# Fitting a helical minibinder to a DUF4398 protein

A surface that mixes helix with loop, and oily side chains with charged ones, poses a chemical problem. A binder must shield nonpolar groups from water while giving every polar group it buries a new partner. Here the target is a DUF4398 domain-containing protein from unclassified Betaproteobacteria, and the binder has 93 residues. All structures are computed models, and the binding outcomes are predictions drawn from them, not measurements.

Target sequence: MISIFRRLTFIFLISQLTTISAFGQSDIQNRAESALAEARSLNEKARIGGARWIIAEEHLLAAEELVSNQLYSDGLETANKAIHFFTLGLKQKKEPLYEHR

Starting binder: NEILDKLDKAYDKVKGKDASVEDAIKAQKELEKLIEKLKDLKEIAETVKDALQEIQEKYKDDIKKGKFKNSAAREDLANLIKWAHEEVKEAQQ

Here is the predicted structure of the unmutated complex.
Amino acid sequence: MISIFRRLTFIFLISQLTTISAFGQSDIQNRAESALAEARSLNEKARIGGARWIIAEEHLLAAEELVSNQLYSDGLETANKAIHFFTLGLKQKKEPLYEHR
Amino acid sequence: NEILDKLDKAYDKVKGKDASVEDAIKAQKELEKLIEKLKDLKEIAETVKDALQEIQEKYKDDIKKGKFKNSAAREDLANLIKWAHEEVKEAQQ
């Protein structure tokens, strides 16, 4: 009888821990995917404007690889670096002639 | 303006297709010296410092592989120098 109650309690506790872990993983996944979507939008704007830094492109590609491999924390950090460098390049919008050089 | 002139010279050195690894290293050291002179323009200096550190870290492995003549390294450094030049010019008008 005691063994049965301890087994049922353990199963409930594991189920709760699994639910919390899955919920936390879903949150970081959503944040990583949102940052990646923002980076993609900025990449397109920078591509059209001709002010796209190579380091920004490479951070975006790395973030896509990391997210595709379910490495969401690293993907989020890398996507944010891409966003940063795209933003620097977009501030240079006055002279978007790099592609013609 | 002394700062703008130094940035112009550094940009020309790095953007040229004949730019060497030595030219890139000299440009990085000139940016580090300019960061110290730009402390009165603190926001611009912090942005340049952070971006320069990221660019240096990114191309560190290429140096170990002997592939520093990668045009990507020259382009990203030139972009940072141009960004700094435009920001200093705007802030000093």

Mutations always refer to the binder. Each trial modifies the best design so far and is compared with it.

## Binder helix 4 and the helices around it

Trial 1 makes Asp76Phe and Lys82Leu, both in helix 4, and the predicted result is a loss of binding. Two charges give way to hydrophobic groups. Neither this variant nor the starting design docks reliably, so contacts cannot explain the difference.

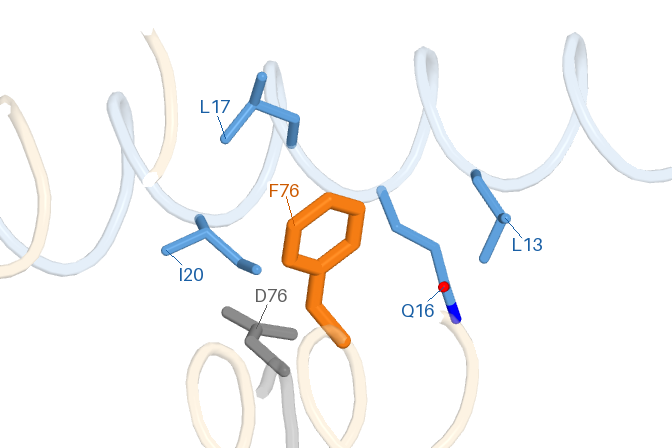
Asp76Phe near target Leu13, Gln16, Leu17 and Ile20, with the old side chain gray, the new one orange and target residues blue. Dashes in these pictures mark polar contacts in a single prediction; the description keeps to bonds found in a majority of the models.

Trial 2 combines Tyr11Leu in helix 1 with Glu54Asp and Ile55Asp in helix 3. Predicted binding decreases. Aspartate generally supports a helix less well than the residues it replaces, a possible cost, though the docking remains uncertain.

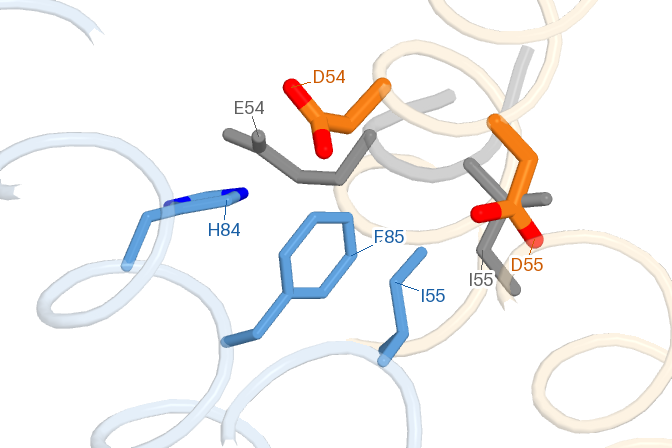
Glu54Asp and Ile55Asp with target Ile55, His84 and Phe85.

Trial 3 builds a variant with Lys15Gln in helix 1 and Asp76Pro, which is expected to be the weaker binder. Proline lacks a backbone NH and may disrupt helix 4, but there is no dependable complex to check.

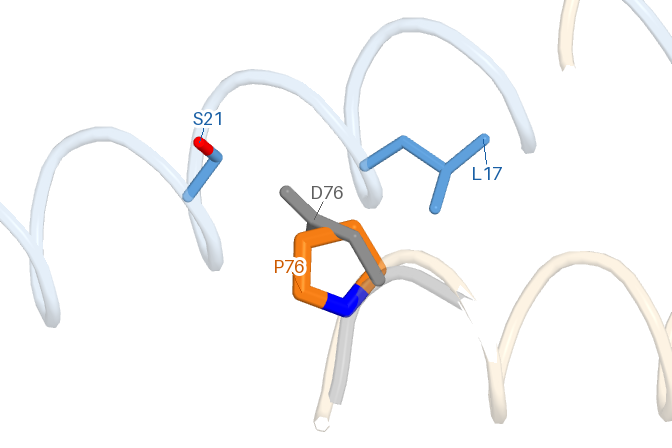
Asp76Pro with target Leu17 and Ser21.

Trial 4 introduces Lys15Glu, plus Glu86Asp and Glu87Asp in helix 4. The modelled hold is about the same. Reversing one charge and shortening two acids leaves the binder's placement unresolved.

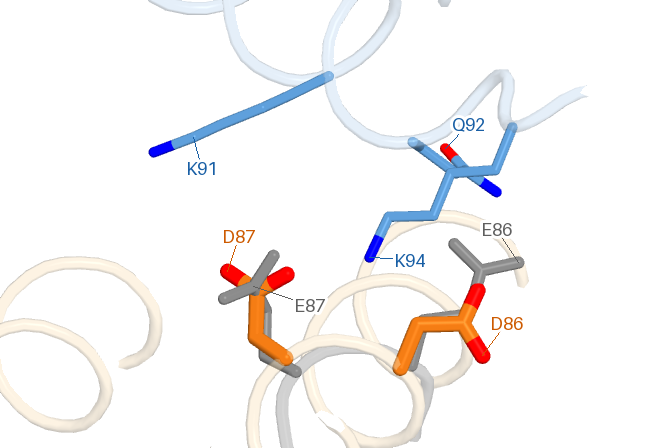
Glu86Asp and Glu87Asp with target Lys91, Gln92 and Lys94.

Trial 5 pairs Lys58Ile in helix 3 with Asp76Val, for a predicted loss. Trading charges for branched hydrophobic groups yields no credible docking.

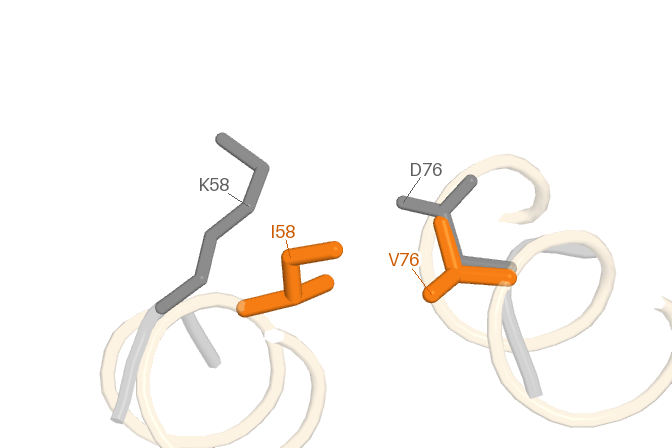
Asp76Val and Lys58Ile, with no target residue near enough to draw.

Trial 6 makes Thr47Arg in helix 3 and Asn79Ala in helix 4, and computed binding falls. A charge is added and an amide removed, but no trustworthy contacts reveal which matters.

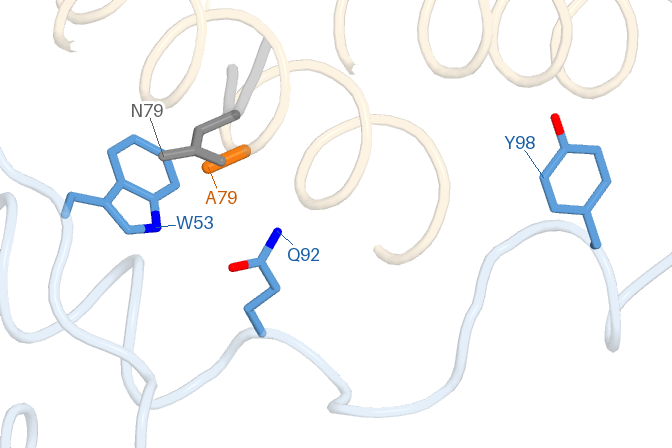
Asn79Ala with target Trp53, Gln92 and Tyr98.

Trial 7 carries Asp76Asn, Asn79Asp and Leu80Met, and is predicted to bind more weakly. The negative charge moves about a turn along helix 4 and a branched side chain becomes flexible, with the complex still undefined.

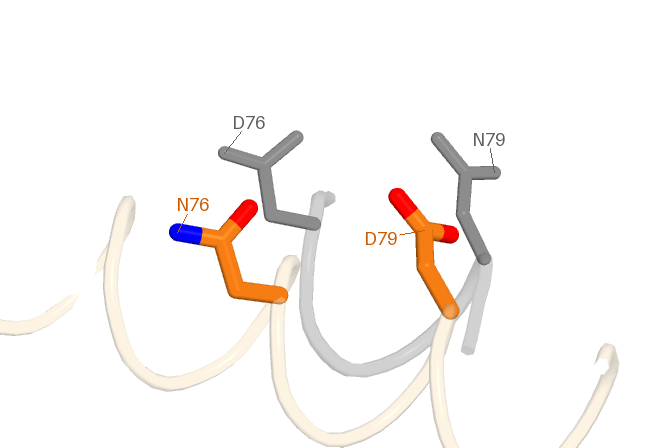
Asp76Asn and Asn79Asp, with no target residue within drawing range.

With Tyr11Thr, Asp76Trp and Lys82Met, trial 8 has a looser predicted hold and no reliable placement. Every variant replacing binder Asp76 has fared worse, although always with other mutations present. The starting design remains the best design so far.

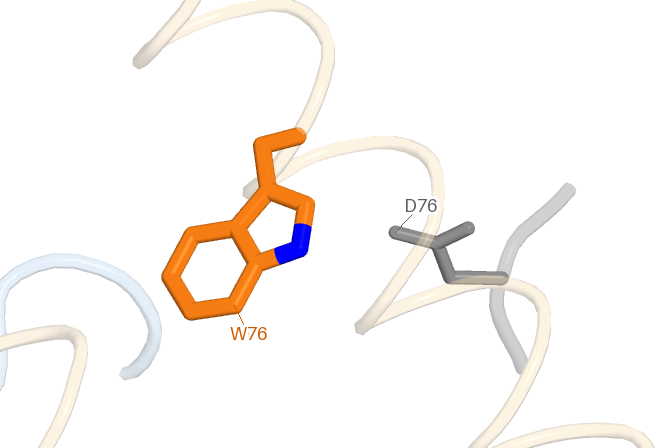
Asp76Trp, with no target residue close enough to show.

## Around target Ile54 and Ile55

Trial 9 combines Leu34Ile in helix 2, Glu57Gln in helix 3 and Ala72Ser in helix 4, for a predicted gain. The binder now docks in a defined way, with its small Ser72 against target Ile54. Binder Ile34 and Gln57 make no lasting target contact, but could act through the fold, so credit cannot be assigned. All three are carried forward.

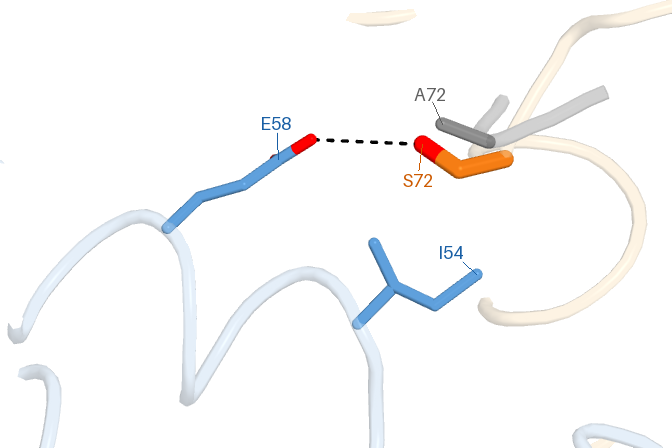
Ala72Ser with target Ile54 and Glu58.

Trial 10 makes Asn70Pro alone, and predicted binding increases. Neither residue keeps contact with the target. Proline often suits the start of a helix, as here in helix 4, and may adjust how the binder sits.

Binder Ile55 now meets target Ile55 and Phe85, while binder Tyr11 leaves target Leu97 and binder Thr47 leaves target Leu88. The new hydrophobic packing apparently outweighs these losses and the approach of binder Asp62 to the similarly charged target Glu58. Pro70 stays.

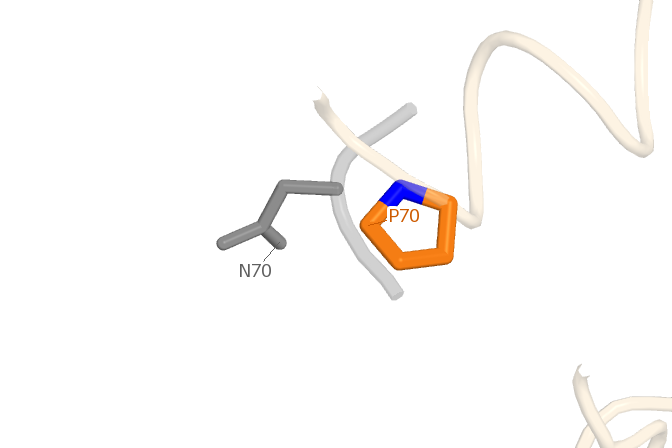
Asn70Pro, with no target residue near enough to draw.

Trial 11 builds the Ser72Gln variant, predicted to be neither stronger nor weaker. Both side chains rest against target Ile54, which suggests that extra length adds little here. Ser72 is retained.

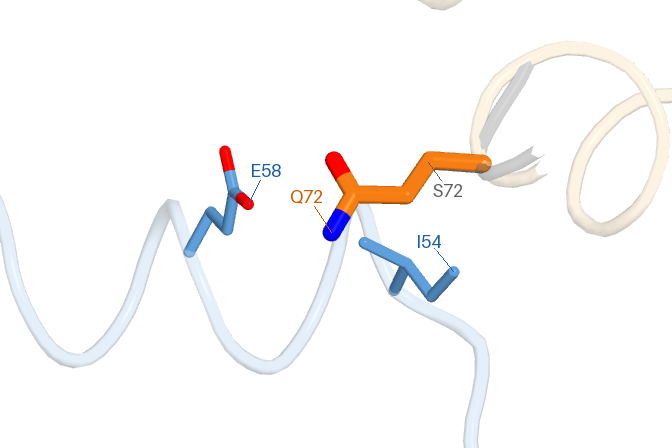
Ser72Gln with target Ile54 and Glu58.

## Around target Trp53 and Leu88

Trial 12 introduces Ile55Val, Leu80Tyr and Trp83His, and the modelled hold is far looser. Beforehand, binder Leu80 lies against target Trp53. Binder Trp83, also in helix 4, contacts target Trp53, Leu88 and Gln92 and hydrogen-bonds to the Leu88 backbone. Afterwards there is no reliable docking. Altering these residues together with binder Ile55 probably disturbs too much of the hydrophobic contact.

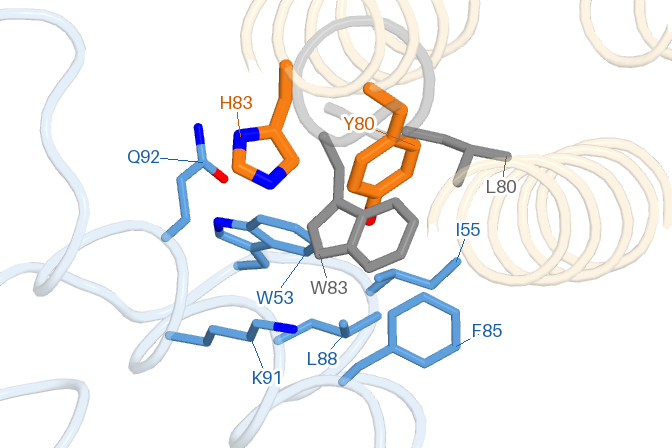
Trp83His and Leu80Tyr with target Trp53, Ile55, Phe85, Leu88, Lys91 and Gln92.

Trial 13 pairs Ile55Val with Asn79Ala, for a predicted loss. Valine, one carbon shorter, only grazes target Ile55 and Phe85. Binder Ala79 keeps the asparagine's contact with target Trp53 and its backbone hydrogen bond to target Gln92. The thinner packing at position 55 is a plausible cause, though not isolated. New contacts from the binder to target Lys93, Leu97 and Tyr98 do not compensate.

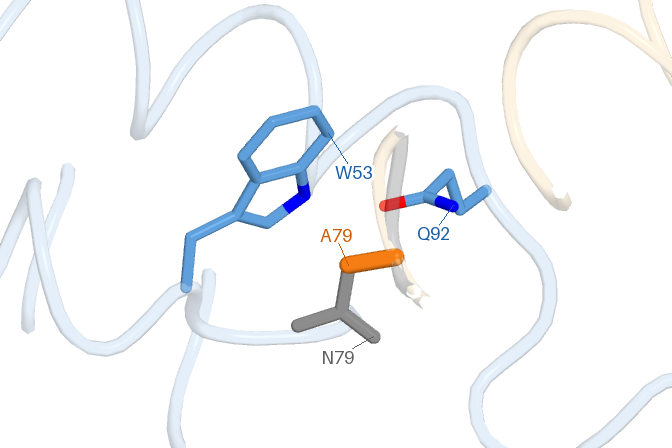
Asn79Ala with target Trp53 and Gln92.

Trial 14 makes Glu75Arg in helix 4 and Trp83His, and computed binding decreases sharply. Binder Arg75 keeps the contact with target Ile54 and adds a hydrogen bond to the backbone of target Arg52. Binder His83 still touches target Trp53 and Leu88, but loses Gln92 and the backbone hydrogen bond. Binder Glu87 also loses its salt bridge to target Lys91, and gains near target Lys93 and Leu97 fail to offset this. Both large losses share His83, suggesting its ring is too small or too polar.

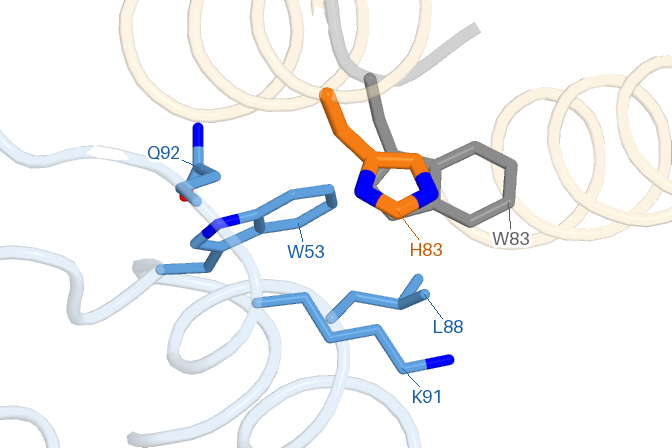
Trp83His with target Trp53, Leu88, Lys91 and Gln92.

## Helix 4 along the target's C-terminal loop

Trial 15 carries Glu36Lys in helix 2 and Glu86Val, and is expected to be the weaker binder. Position 36 has no steady target contact in either form. Binder Glu86 only brushes target Gln92, whereas valine sits against target Glu95, a poor chemical match. Binder Lys82 gains contact with target Leu97, but binder Asn79 loses its backbone bond to Gln92 and binder Glu90 approaches Glu95, where repulsion may contribute. The trial 10 design remains the best design so far.

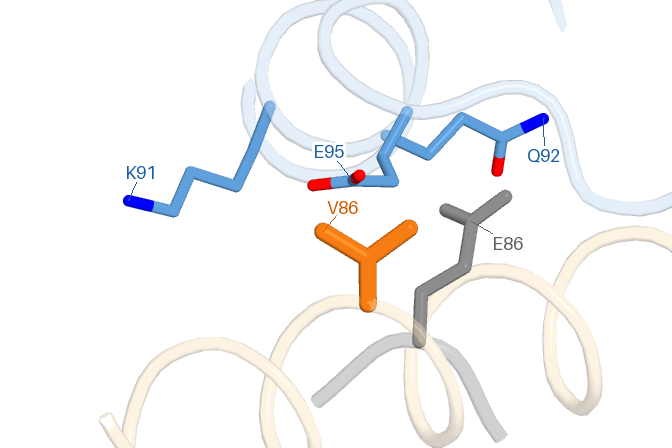
Glu86Val with target Lys91, Gln92 and Glu95.

Trial 16 introduces Leu41Tyr, in a binder loop, and Glu75Lys. The predicted hold is tighter. Position 41 stays off the interface, and binder Lys75 lies against target Ile54 as glutamate did, plausibly through its carbon chain. Binder Tyr11 regains target Leu97, but that contact also appears in losing variants, so the gain is largely unexplained. Both mutations are kept.

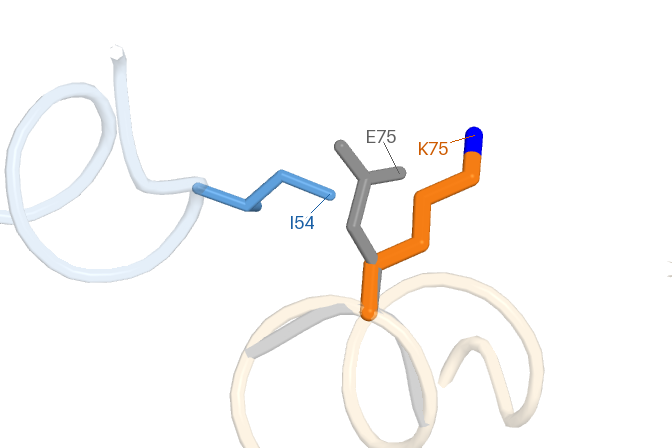
Glu75Lys with target Ile54.

Trial 17 combines Lys82Arg and Trp83Tyr, for a predicted gain. Binder position 82 trades target Leu97 for contact with target Lys94 and a hydrogen bond to the Glu95 backbone. Binder Tyr83 keeps target Trp53, Leu88 and Gln92 and adds Lys91, while binder Tyr11 leaves Leu97. Tyrosine seems large enough for this site, though either mutation could drive the gain. Both go forward.

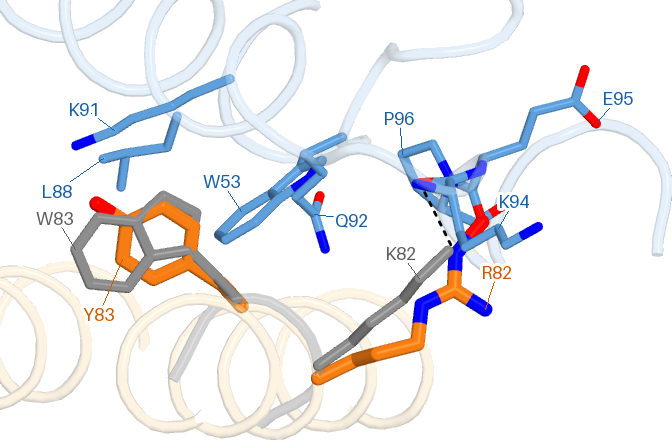
Trp83Tyr and Lys82Arg with target Trp53, Leu88, Lys91, Gln92, Lys94, Glu95 and Pro96.

Trial 18 makes Tyr83Trp and Lys89Glu, and predicted binding increases. Tryptophan gives up target Lys91, keeps Trp53, Leu88 and Gln92, and hydrogen-bonds to the Leu88 backbone, presumably through its ring NH. Position 89 in helix 4 makes no steady target contact, although its new charge might suit the nearby lysine-rich stretch of the target. Both are kept, and their effects cannot be separated.

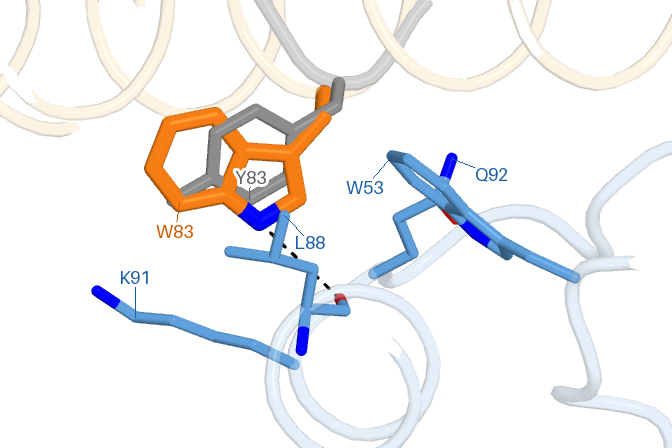
Tyr83Trp with target Trp53, Leu88, Lys91 and Gln92.

## What this target wants from a binder

The trial 18 design is the best overall, with a confidently modelled interface and far better predicted binding than the start. It carries Leu34Ile, Leu41Tyr, Glu57Gln, Asn70Pro, Ala72Ser, Glu75Lys, Lys82Arg and Lys89Glu.

Final binder: NEILDKLDKAYDKVKGKDASVEDAIKAQKELEKIIEKLKDYKEIAETVKDALQEIQQKYKDDIKKGKFKPSSARKDLANLIRWAHEEVEEAQQ

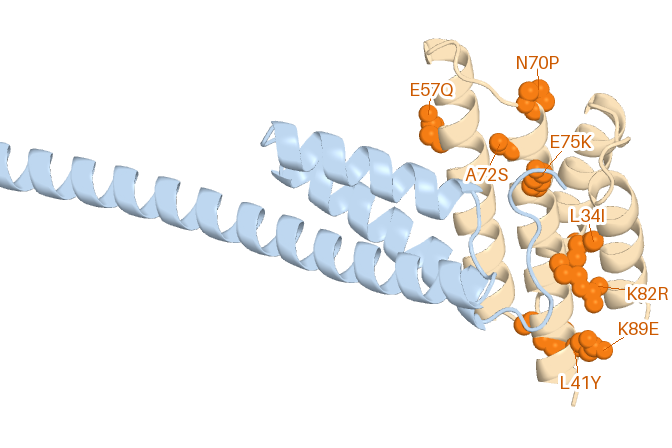
The whole final complex, target pale blue and binder pale orange, with side chains that differ from the start as orange spheres.

The predictions favor a hydrophobic center formed by binder helices 3 and 4. Position 83 suits a large aromatic, tryptophan or tyrosine, against target Trp53 and Leu88, with binder Leu80 also covering Trp53. Binder Ile55 reaches target Ile55 and Phe85, and binder Ala51 helps cover Phe85. Pro70 helps without touching the target, and position 72 accepts serine or glutamine.

Around this center, the final model favors polar groups that can meet exposed target backbone. Binder Asp76 hydrogen-bonds to the main chain of target Ile54 and Ile55. Binder Lys17, Lys75, Asn79 and Glu86 do the same along the target loop from Lys93 to His100. Salt bridges join binder Glu54, Lys58 and Glu87 to target Lys81, Glu58 and Lys91, respectively. Like charges persist between binder Asp62 and target Glu58, and between binder Arg82 and target Lys94.

The predictions argue against histidine at binder position 83, shortening Ile55, replacing Asp76 or Asn79, and valine at 86, with the caution that each was tested only alongside other mutations.